Nanobody edits against a DNA-binding protein

The surface our nanobody covers on its target, a DNA-binding protein, is made of helices, neighboring loops and a short strand near the end of the chain. It mixes nonpolar side chains with charged ones and exposed backbone.

Here is the target: MATQKALTPDQVKQRFRQRGITITQWAAEHGYKRNAVYRVLNGFDKANYGQAHDIAVALGLKACDPVAA

And here is the starting nanobody: EVQLVESGGRLVRTGGSLRLSCAASGRTSSFAFMGWFRQAPGKEREVVAAINLMTELTWHADFVKGRFTISRDNAKNTVYLQMNSLKPEDTAVYYCAAGRPSGSDIYFYYWGQGTQVTVSS

The two are predicted to dock like this:
Amino acid sequence: MATQKALTPDQVKQRFRQRGITITQWAAEHGYKRNAVYRVLNGFDKANYGQAHDIAVALGLKACDPVAA
Amino acid sequence: EVQLVESGGRLVRTGGSLRLSCAASGRTSSFAFMGWFRQAPGKEREVVAAINLMTELTWHADFVKGRFTISRDNAKNTVYLQMNSLKPEDTAVYYCAAGRPSGSDIYFYYWGQGTQVTVSS
Repeated sequence: MATQKALTPDQVKQRFRQRGITITQWAAEHGYKRNAVYRVLNGFDKANYGQAHDIAVALGLKACDPVAA
Repeated sequence: EVQLVESGGRLVRTGGSLRLSCAASGRTSSFAFMGWFRQAPGKEREVVAAINLMTELTWHADFVKGRFTISRDNAKNTVYLQMNSLKPEDTAVYYCAAGRPSGSDIYFYYWGQGTQVTVSS
């Protein structure tokens, strides 16, 4: 399995700034509520299960393996 | 609807290099990941590399050992696979795919038609 890394919340926030997109825009594009993304990014949701975990992986806060379909 | 179109597959000699491209069209903003998979005759399809579209963090399968590099064009919905030090065992159809995290995995559910890479002795 390839090596994975996870970013810190600050590193993720930096990526939002570098790309010039907001949490609101990203959430809408990915079909998530803004507050759900906000809670994961700022540590108010531990993101251990369900949609919160999916958000954390998509943001790069948690590692996850690619799987062949 | 989303379409993924691969290009760049061809015949190359052992030790050669090749760059594959995958252009995504339609509205692609809901994907979290894009990746490259391959399938050789009589074998199961396997992940080669993947990239997080938000962070550009990358994953590469161990069997490529730094020979292949996935990358992304920031201005386009295009990903690349740079393939160096090619070996005959790299002969396969290479597929571009896009997906999202679900549970403990990243599932890829949009797929291109594939591009043939053949590496001769």

Every structure and every shift in binding comes from computation, not measurement. Residues are numbered sequentially along each chain, without an antibody numbering scheme. Each mutant is made from, and compared with, the best design so far, which we call the template. All edits are in the binder, whose three binding loops are CDR1, CDR2 and CDR3.

1. We begin with P to L at position 101, in CDR3, and computed binding goes down sharply. The proline rests against D54, V57 and A58 on a target helix. With leucine, the complex cannot be placed reliably, so we can only infer that this spot suits a compact ring that restrains the loop.

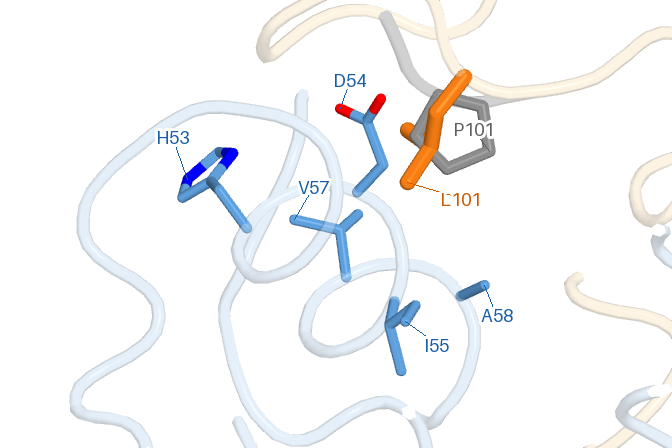
P to L at position 101, with the old side chain in gray, the new one in orange, and target residues including D54, V57 and A58 in blue. Each close-up shows one of several predicted models, with close polar atoms joined by dashes; the text counts only contacts that most of the models share.

2. With F to E at position 108, also in CDR3, the mutant is predicted to bind much more weakly. Phenylalanine lies against target P66, a favorable pairing of rings. The glutamate's contacts are uncertain, but a charged group is probably a poor cover for proline.

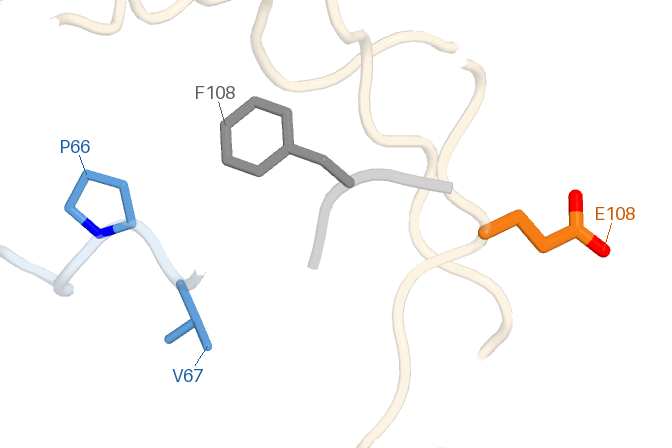
F to E at position 108 near target P66 and V67, with the mutant laid onto the template's pose.

3. Next is M to Q at position 54, in CDR2, which scores far below the template. Methionine nestles among target R15, F16 and R19. No dependable pose emerges for glutamine; since it is similar in length but polar, the site seems to need nonpolar character.

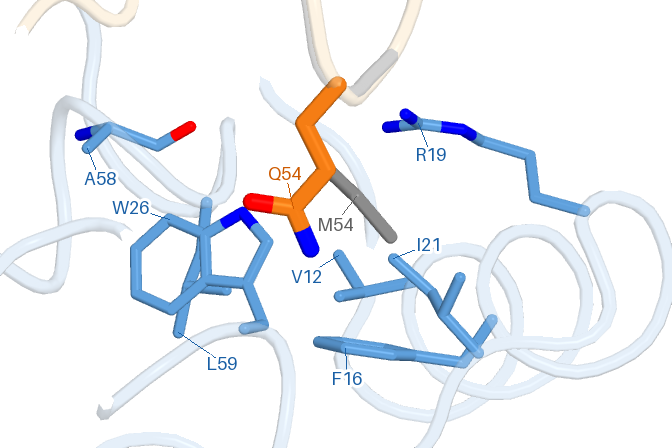
M to Q at position 54, overlaid on the template's pose, near target F16, R19 and W26.

4. S to R at position 29, in CDR1, leaves predicted binding about the same. Serine touches target E29, while arginine only grazes target E29 and H30. Opposite charges are close, yet no salt bridge appears, and the template keeps serine.

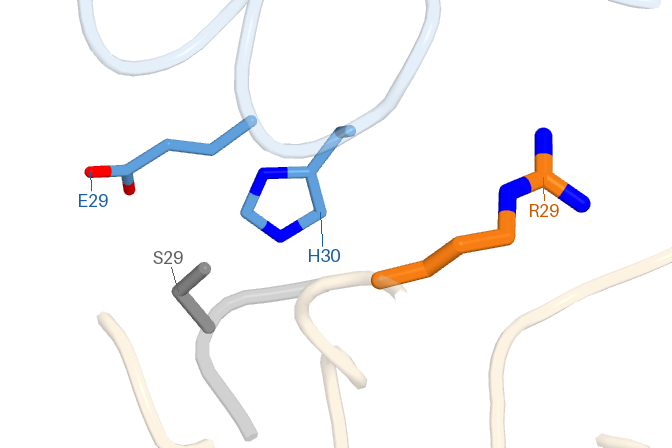
S to R at position 29 near target E29 and H30, with the template laid onto the mutant's pose.

5. This mutant combines F to H at position 31 with M to H at position 54, and it is expected to be a weaker binder. In CDR1, the backbone of F31 hydrogen-bonds to target H30, while binder M54 meets target R15, F16 and R19. Neither histidine can be located with confidence. Added polarity beside target F16 may hurt, but we cannot separate the edits.

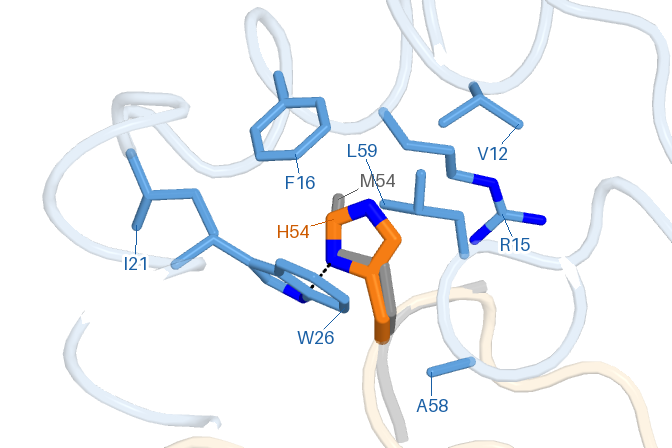
M to H at position 54, with target R15, F16 and W26.

6. Take T to Y at position 55 together with W to F at position 59, both in CDR2: computed binding goes down. Threonine contacts target L7 and bonds through its backbone to target R15, and tryptophan leans on target P66. The new arrangement is uncertain. Tyrosine might crowd its site, phenylalanine might fit less well, or both.

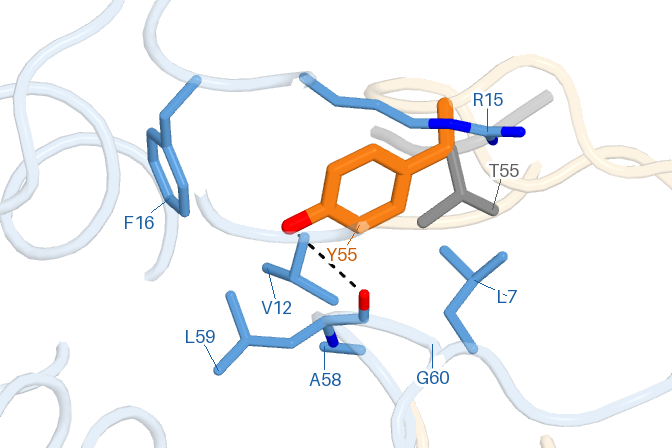
T to Y at position 55, with target L7, R15 and G60.

7. For F to N at position 33, in CDR1, predicted binding is far weaker. The phenylalanine covers target V57. We have no trustworthy pose for the mutant, but a small polar amide would be unlikely to shield that valine as a broad ring does.

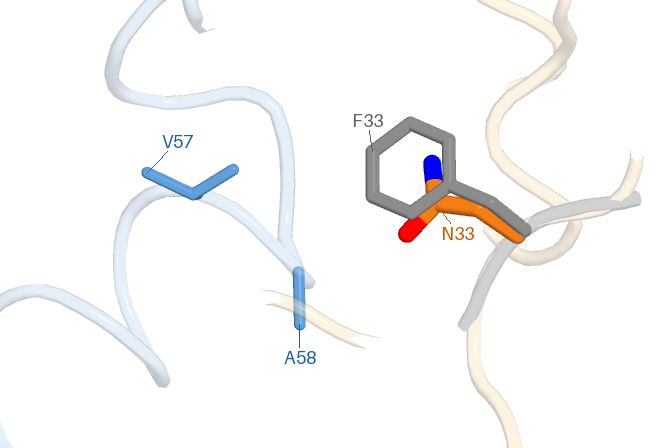
F to N at position 33, with target V57 and A58.

8. L to Y at position 53, in CDR2, scores below the template. Leucine hydrogen-bonds to target R19 through its backbone, which tyrosine could also do in principle. The mutant's placement is unresolved, and the contacts do not explain the drop.

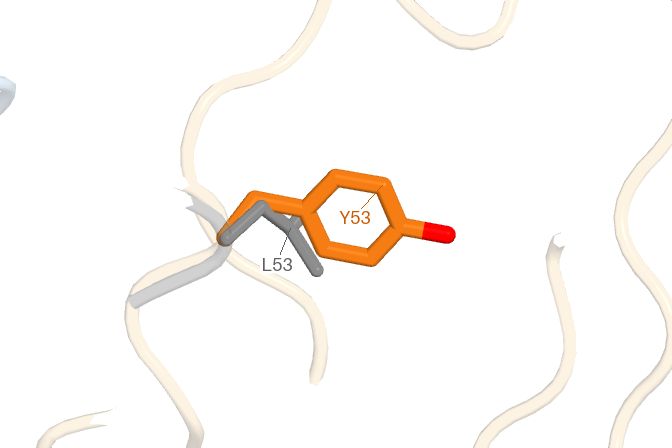
L to Y at position 53, with no target residue near enough to be drawn.

9. After S to Y at position 104, in CDR3, computed binding is essentially unchanged. Serine only brushes target C64. Tyrosine reaches target Y49 and H53 and hydrogen-bonds to the backbone of N48, while binder W59 gains a bond to target D65. Extra contacts need not bring a net gain, and serine stays.

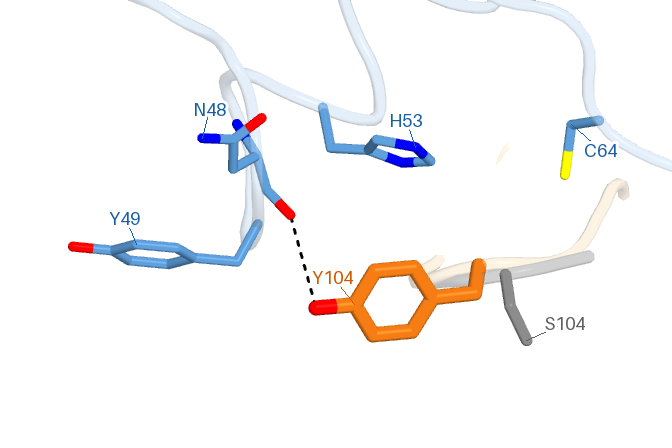
S to Y at position 104, with target N48, Y49, H53 and C64.

10. I to M at position 106, in CDR3, scores about level with the template. Both residues lie along target C64, D65 and P66 and pair with the backbone of D65. Methionine adds a backbone bond to target V67, among other gains, but binder N52 loses its bond to target V57. These shifts may offset each other, and isoleucine remains.

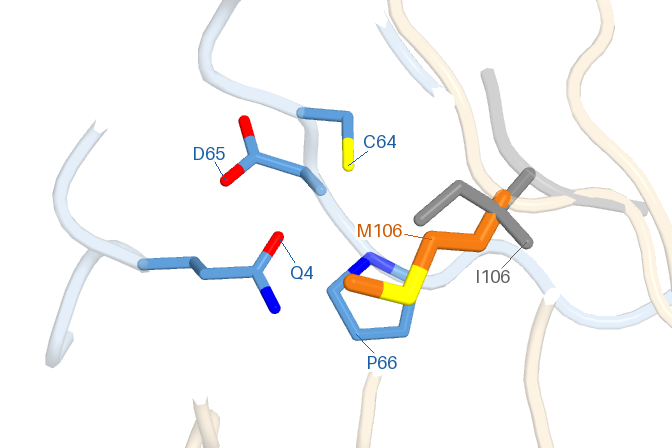
I to M at position 106, with target C64, D65 and P66.

11. With W to M at position 59, the mutant is predicted to bind more tightly. Methionine keeps the tryptophan's contact with target P66 and adds target M1. Binder F33, V47 and M54 also pick up target C64, M1 and W26, respectively. A slimmer, flexible side chain may let the surfaces settle together. This mutant becomes the template.

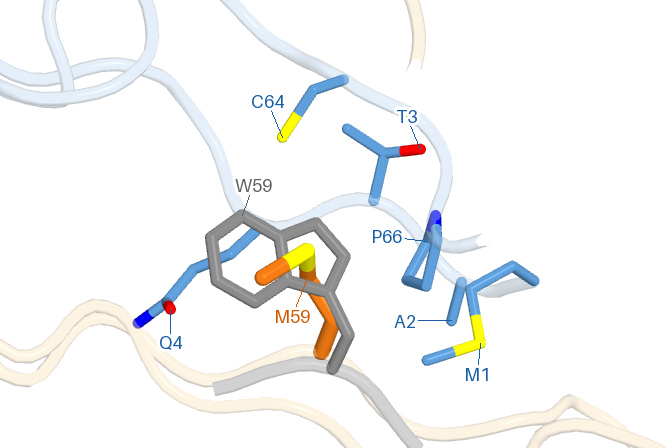
W to M at position 59, with target M1, T3 and P66.

12. Now comes M to I at position 59, and predicted binding is weaker. Isoleucine still meets target P66 but trades M1 for T3 and Q4, and binder D62 loses a hydrogen bond to the backbone of target A2. Branching near the backbone may suit the start of the target chain less well. Methionine stays.

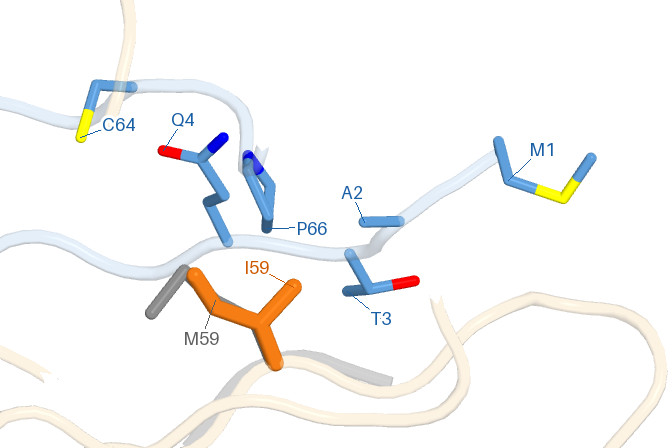
M to I at position 59, with target M1, T3, Q4 and P66.

13. L to K at position 57, in CDR2, sends computed binding steeply down. Leucine sits against target Q4 and L7. Where lysine would sit is unclear, though burying a charge beside the nonpolar L7 is a plausible cost.

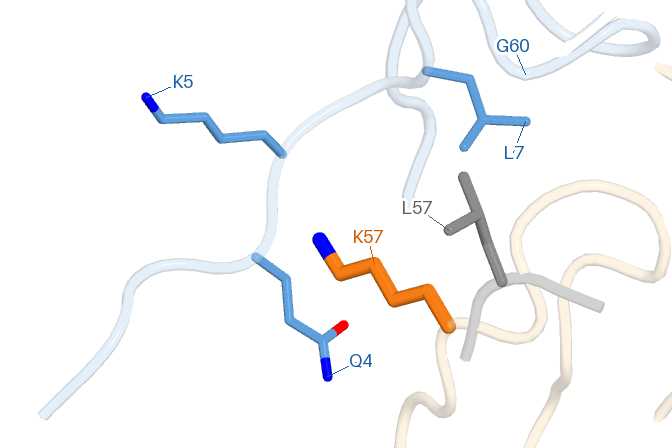
L to K at position 57, with target Q4, K5 and L7.

14. The mutant with F to V at position 33 is expected to be a much weaker binder. In this template, the ring spans target V57 and C64. Valine gives no reliable pose. It is nonpolar too, so the loss suggests that size and reach matter here.

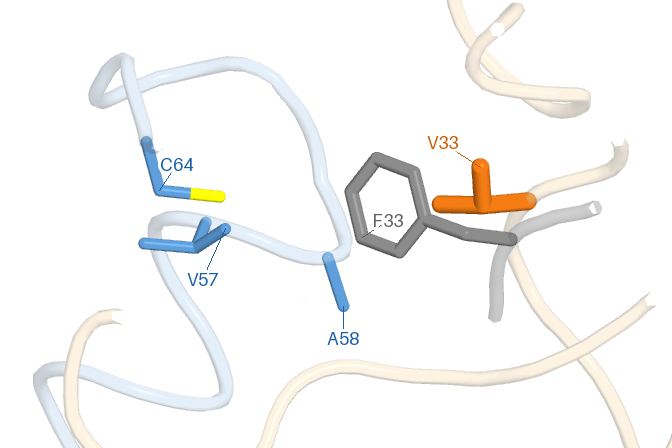
F to V at position 33, with target V57, A58 and C64.

15. F to M at position 33 scores below the template. Methionine leaves target V57 and C64 for Q4. Despite some gains elsewhere, binder F37, V47 and A50 lose their respective contacts with target V67, M1 and P66. Its bulk may explain why it costs less than valine or asparagine, but it does not replace the ring.

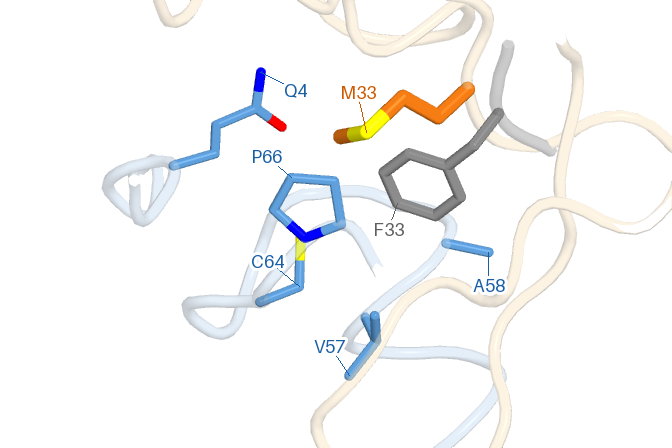
F to M at position 33, with target Q4, V57 and C64.

16. With M to L at position 54, computed binding goes up sharply. Methionine touches target R15, F16, R19 and W26. Leucine concentrates on target F16, W26 and L59, retaining the backbone bond to R19. Its compact, branched shape seems to match this hydrophobic pocket, consistent with the poor showing of polar replacements. Other contacts shift too: binder T58 gains a hydrogen bond to target Q4, while binder F33 lets go of target C64. We carry leucine forward.

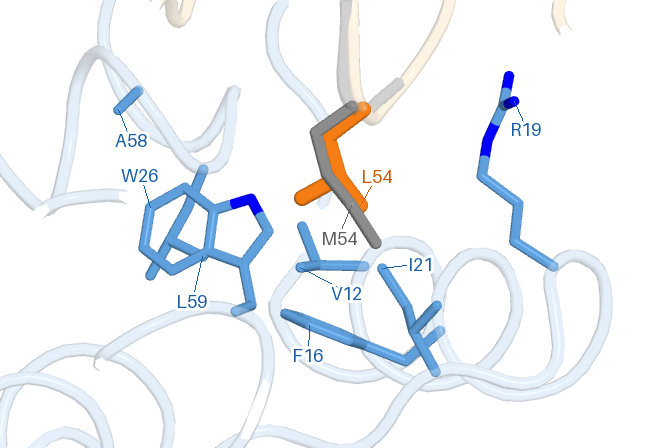
M to L at position 54, with target F16, R19, W26 and L59.

17. T to S at position 55 comes with D to G at position 105, and predicted binding is stronger. Serine preserves the threonine's contacts with target L7 and R15. In CDR3, the aspartate touches target V67 but sits near the negative target D65; glycine makes little contact and removes that likely repulsion. Binder N52 gains a bond to the backbone of target V57, and binder L57 adds target A6 and G60. Either edit could be responsible, and both enter the template.

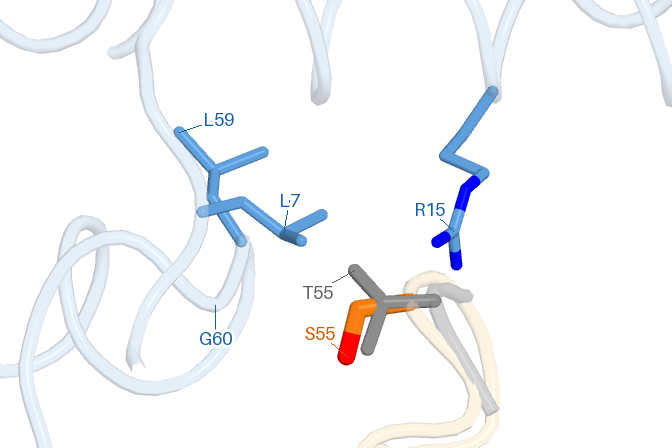
T to S at position 55, with target L7, R15 and G60.

18. P to N at position 101 gives a mutant predicted to bind more weakly. Like proline, asparagine touches target V57 and A58, and it hydrogen-bonds to the backbone of target D54. However, binder R100 loses its bond to target Y32, and binder D62 its bond to target M1. As with leucine here, the missing ring may leave CDR3 less well organized. Proline stays.

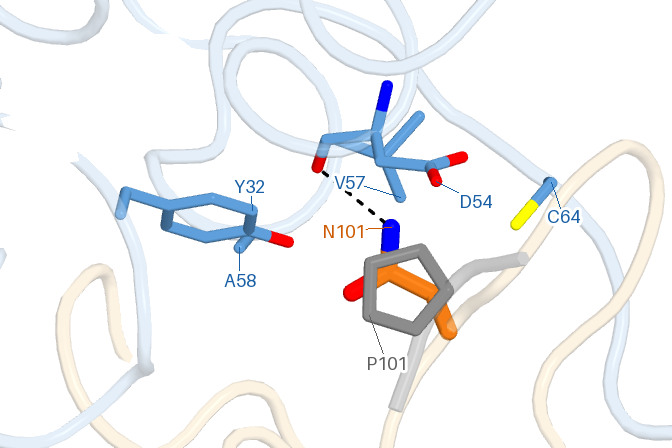
P to N at position 101, with target Y32, D54, V57 and A58.

19. N to I at position 52, paired with S to I at position 55, scores far below the template. In CDR2, the asparagine hydrogen-bonds to the backbone of target V57 and A58, which isoleucine merely skims. Binder I55 still contacts target L7 and R15, but binder L57 loses target A6, L7 and G60. Lost hydrogen bonds and crowding could both contribute, and neither edit is kept.

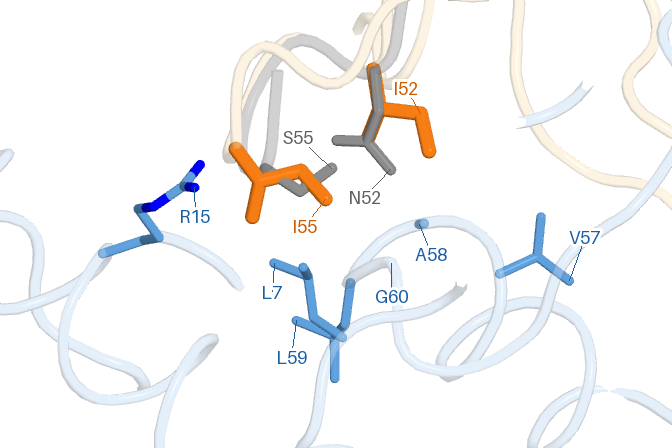
N to I at position 52 and S to I at position 55, with target L7, R15, V57 and A58.

The best design overall is mutant 17, which differs from the start by carrying L54, S55, M59 and G105. It is predicted to bind much more tightly than the starting nanobody, and its interface is modelled with confidence.

Its sequence is: EVQLVESGGRLVRTGGSLRLSCAASGRTSSFAFMGWFRQAPGKEREVVAAINLLSELTMHADFVKGRFTISRDNAKNTVYLQMNSLKPEDTAVYYCAAGRPSGSGIYFYYWGQGTQVTVSS

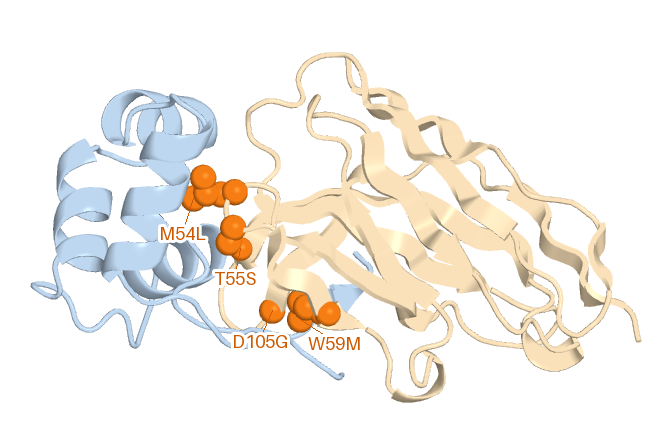
The whole final complex, with the target in pale blue, the binder in pale orange and the side chains that differ from the start as orange spheres.

So what does this target want? The predictions favor nonpolar side chains of particular shapes. In CDR2, that means leucine at 54 for the pocket of target F16, W26 and L59, leucine at 57 beside target L7, and flexible methionine at 59 against target M1 and P66. On the target helix bearing V57, they favor the binder's aromatic F33 and rigid P101. Along the target strand, binder F108 covers P66, while position 106 pairs with the backbone and accepts isoleucine or methionine.

Around this core, the favored design has asparagine at 52 to bond with the target backbone, a small residue at 55, and no negative charge at 105 near target D65. These preferences are less certain because they come from paired edits. Larger side chains at binder positions 29 and 104 bring no clear predicted benefit. The predictions argue against polar or charged replacements at 33, 54, 57 and 108, against tyrosine at 53, and against giving up the ring at either 33 or 101, even for another nonpolar side chain.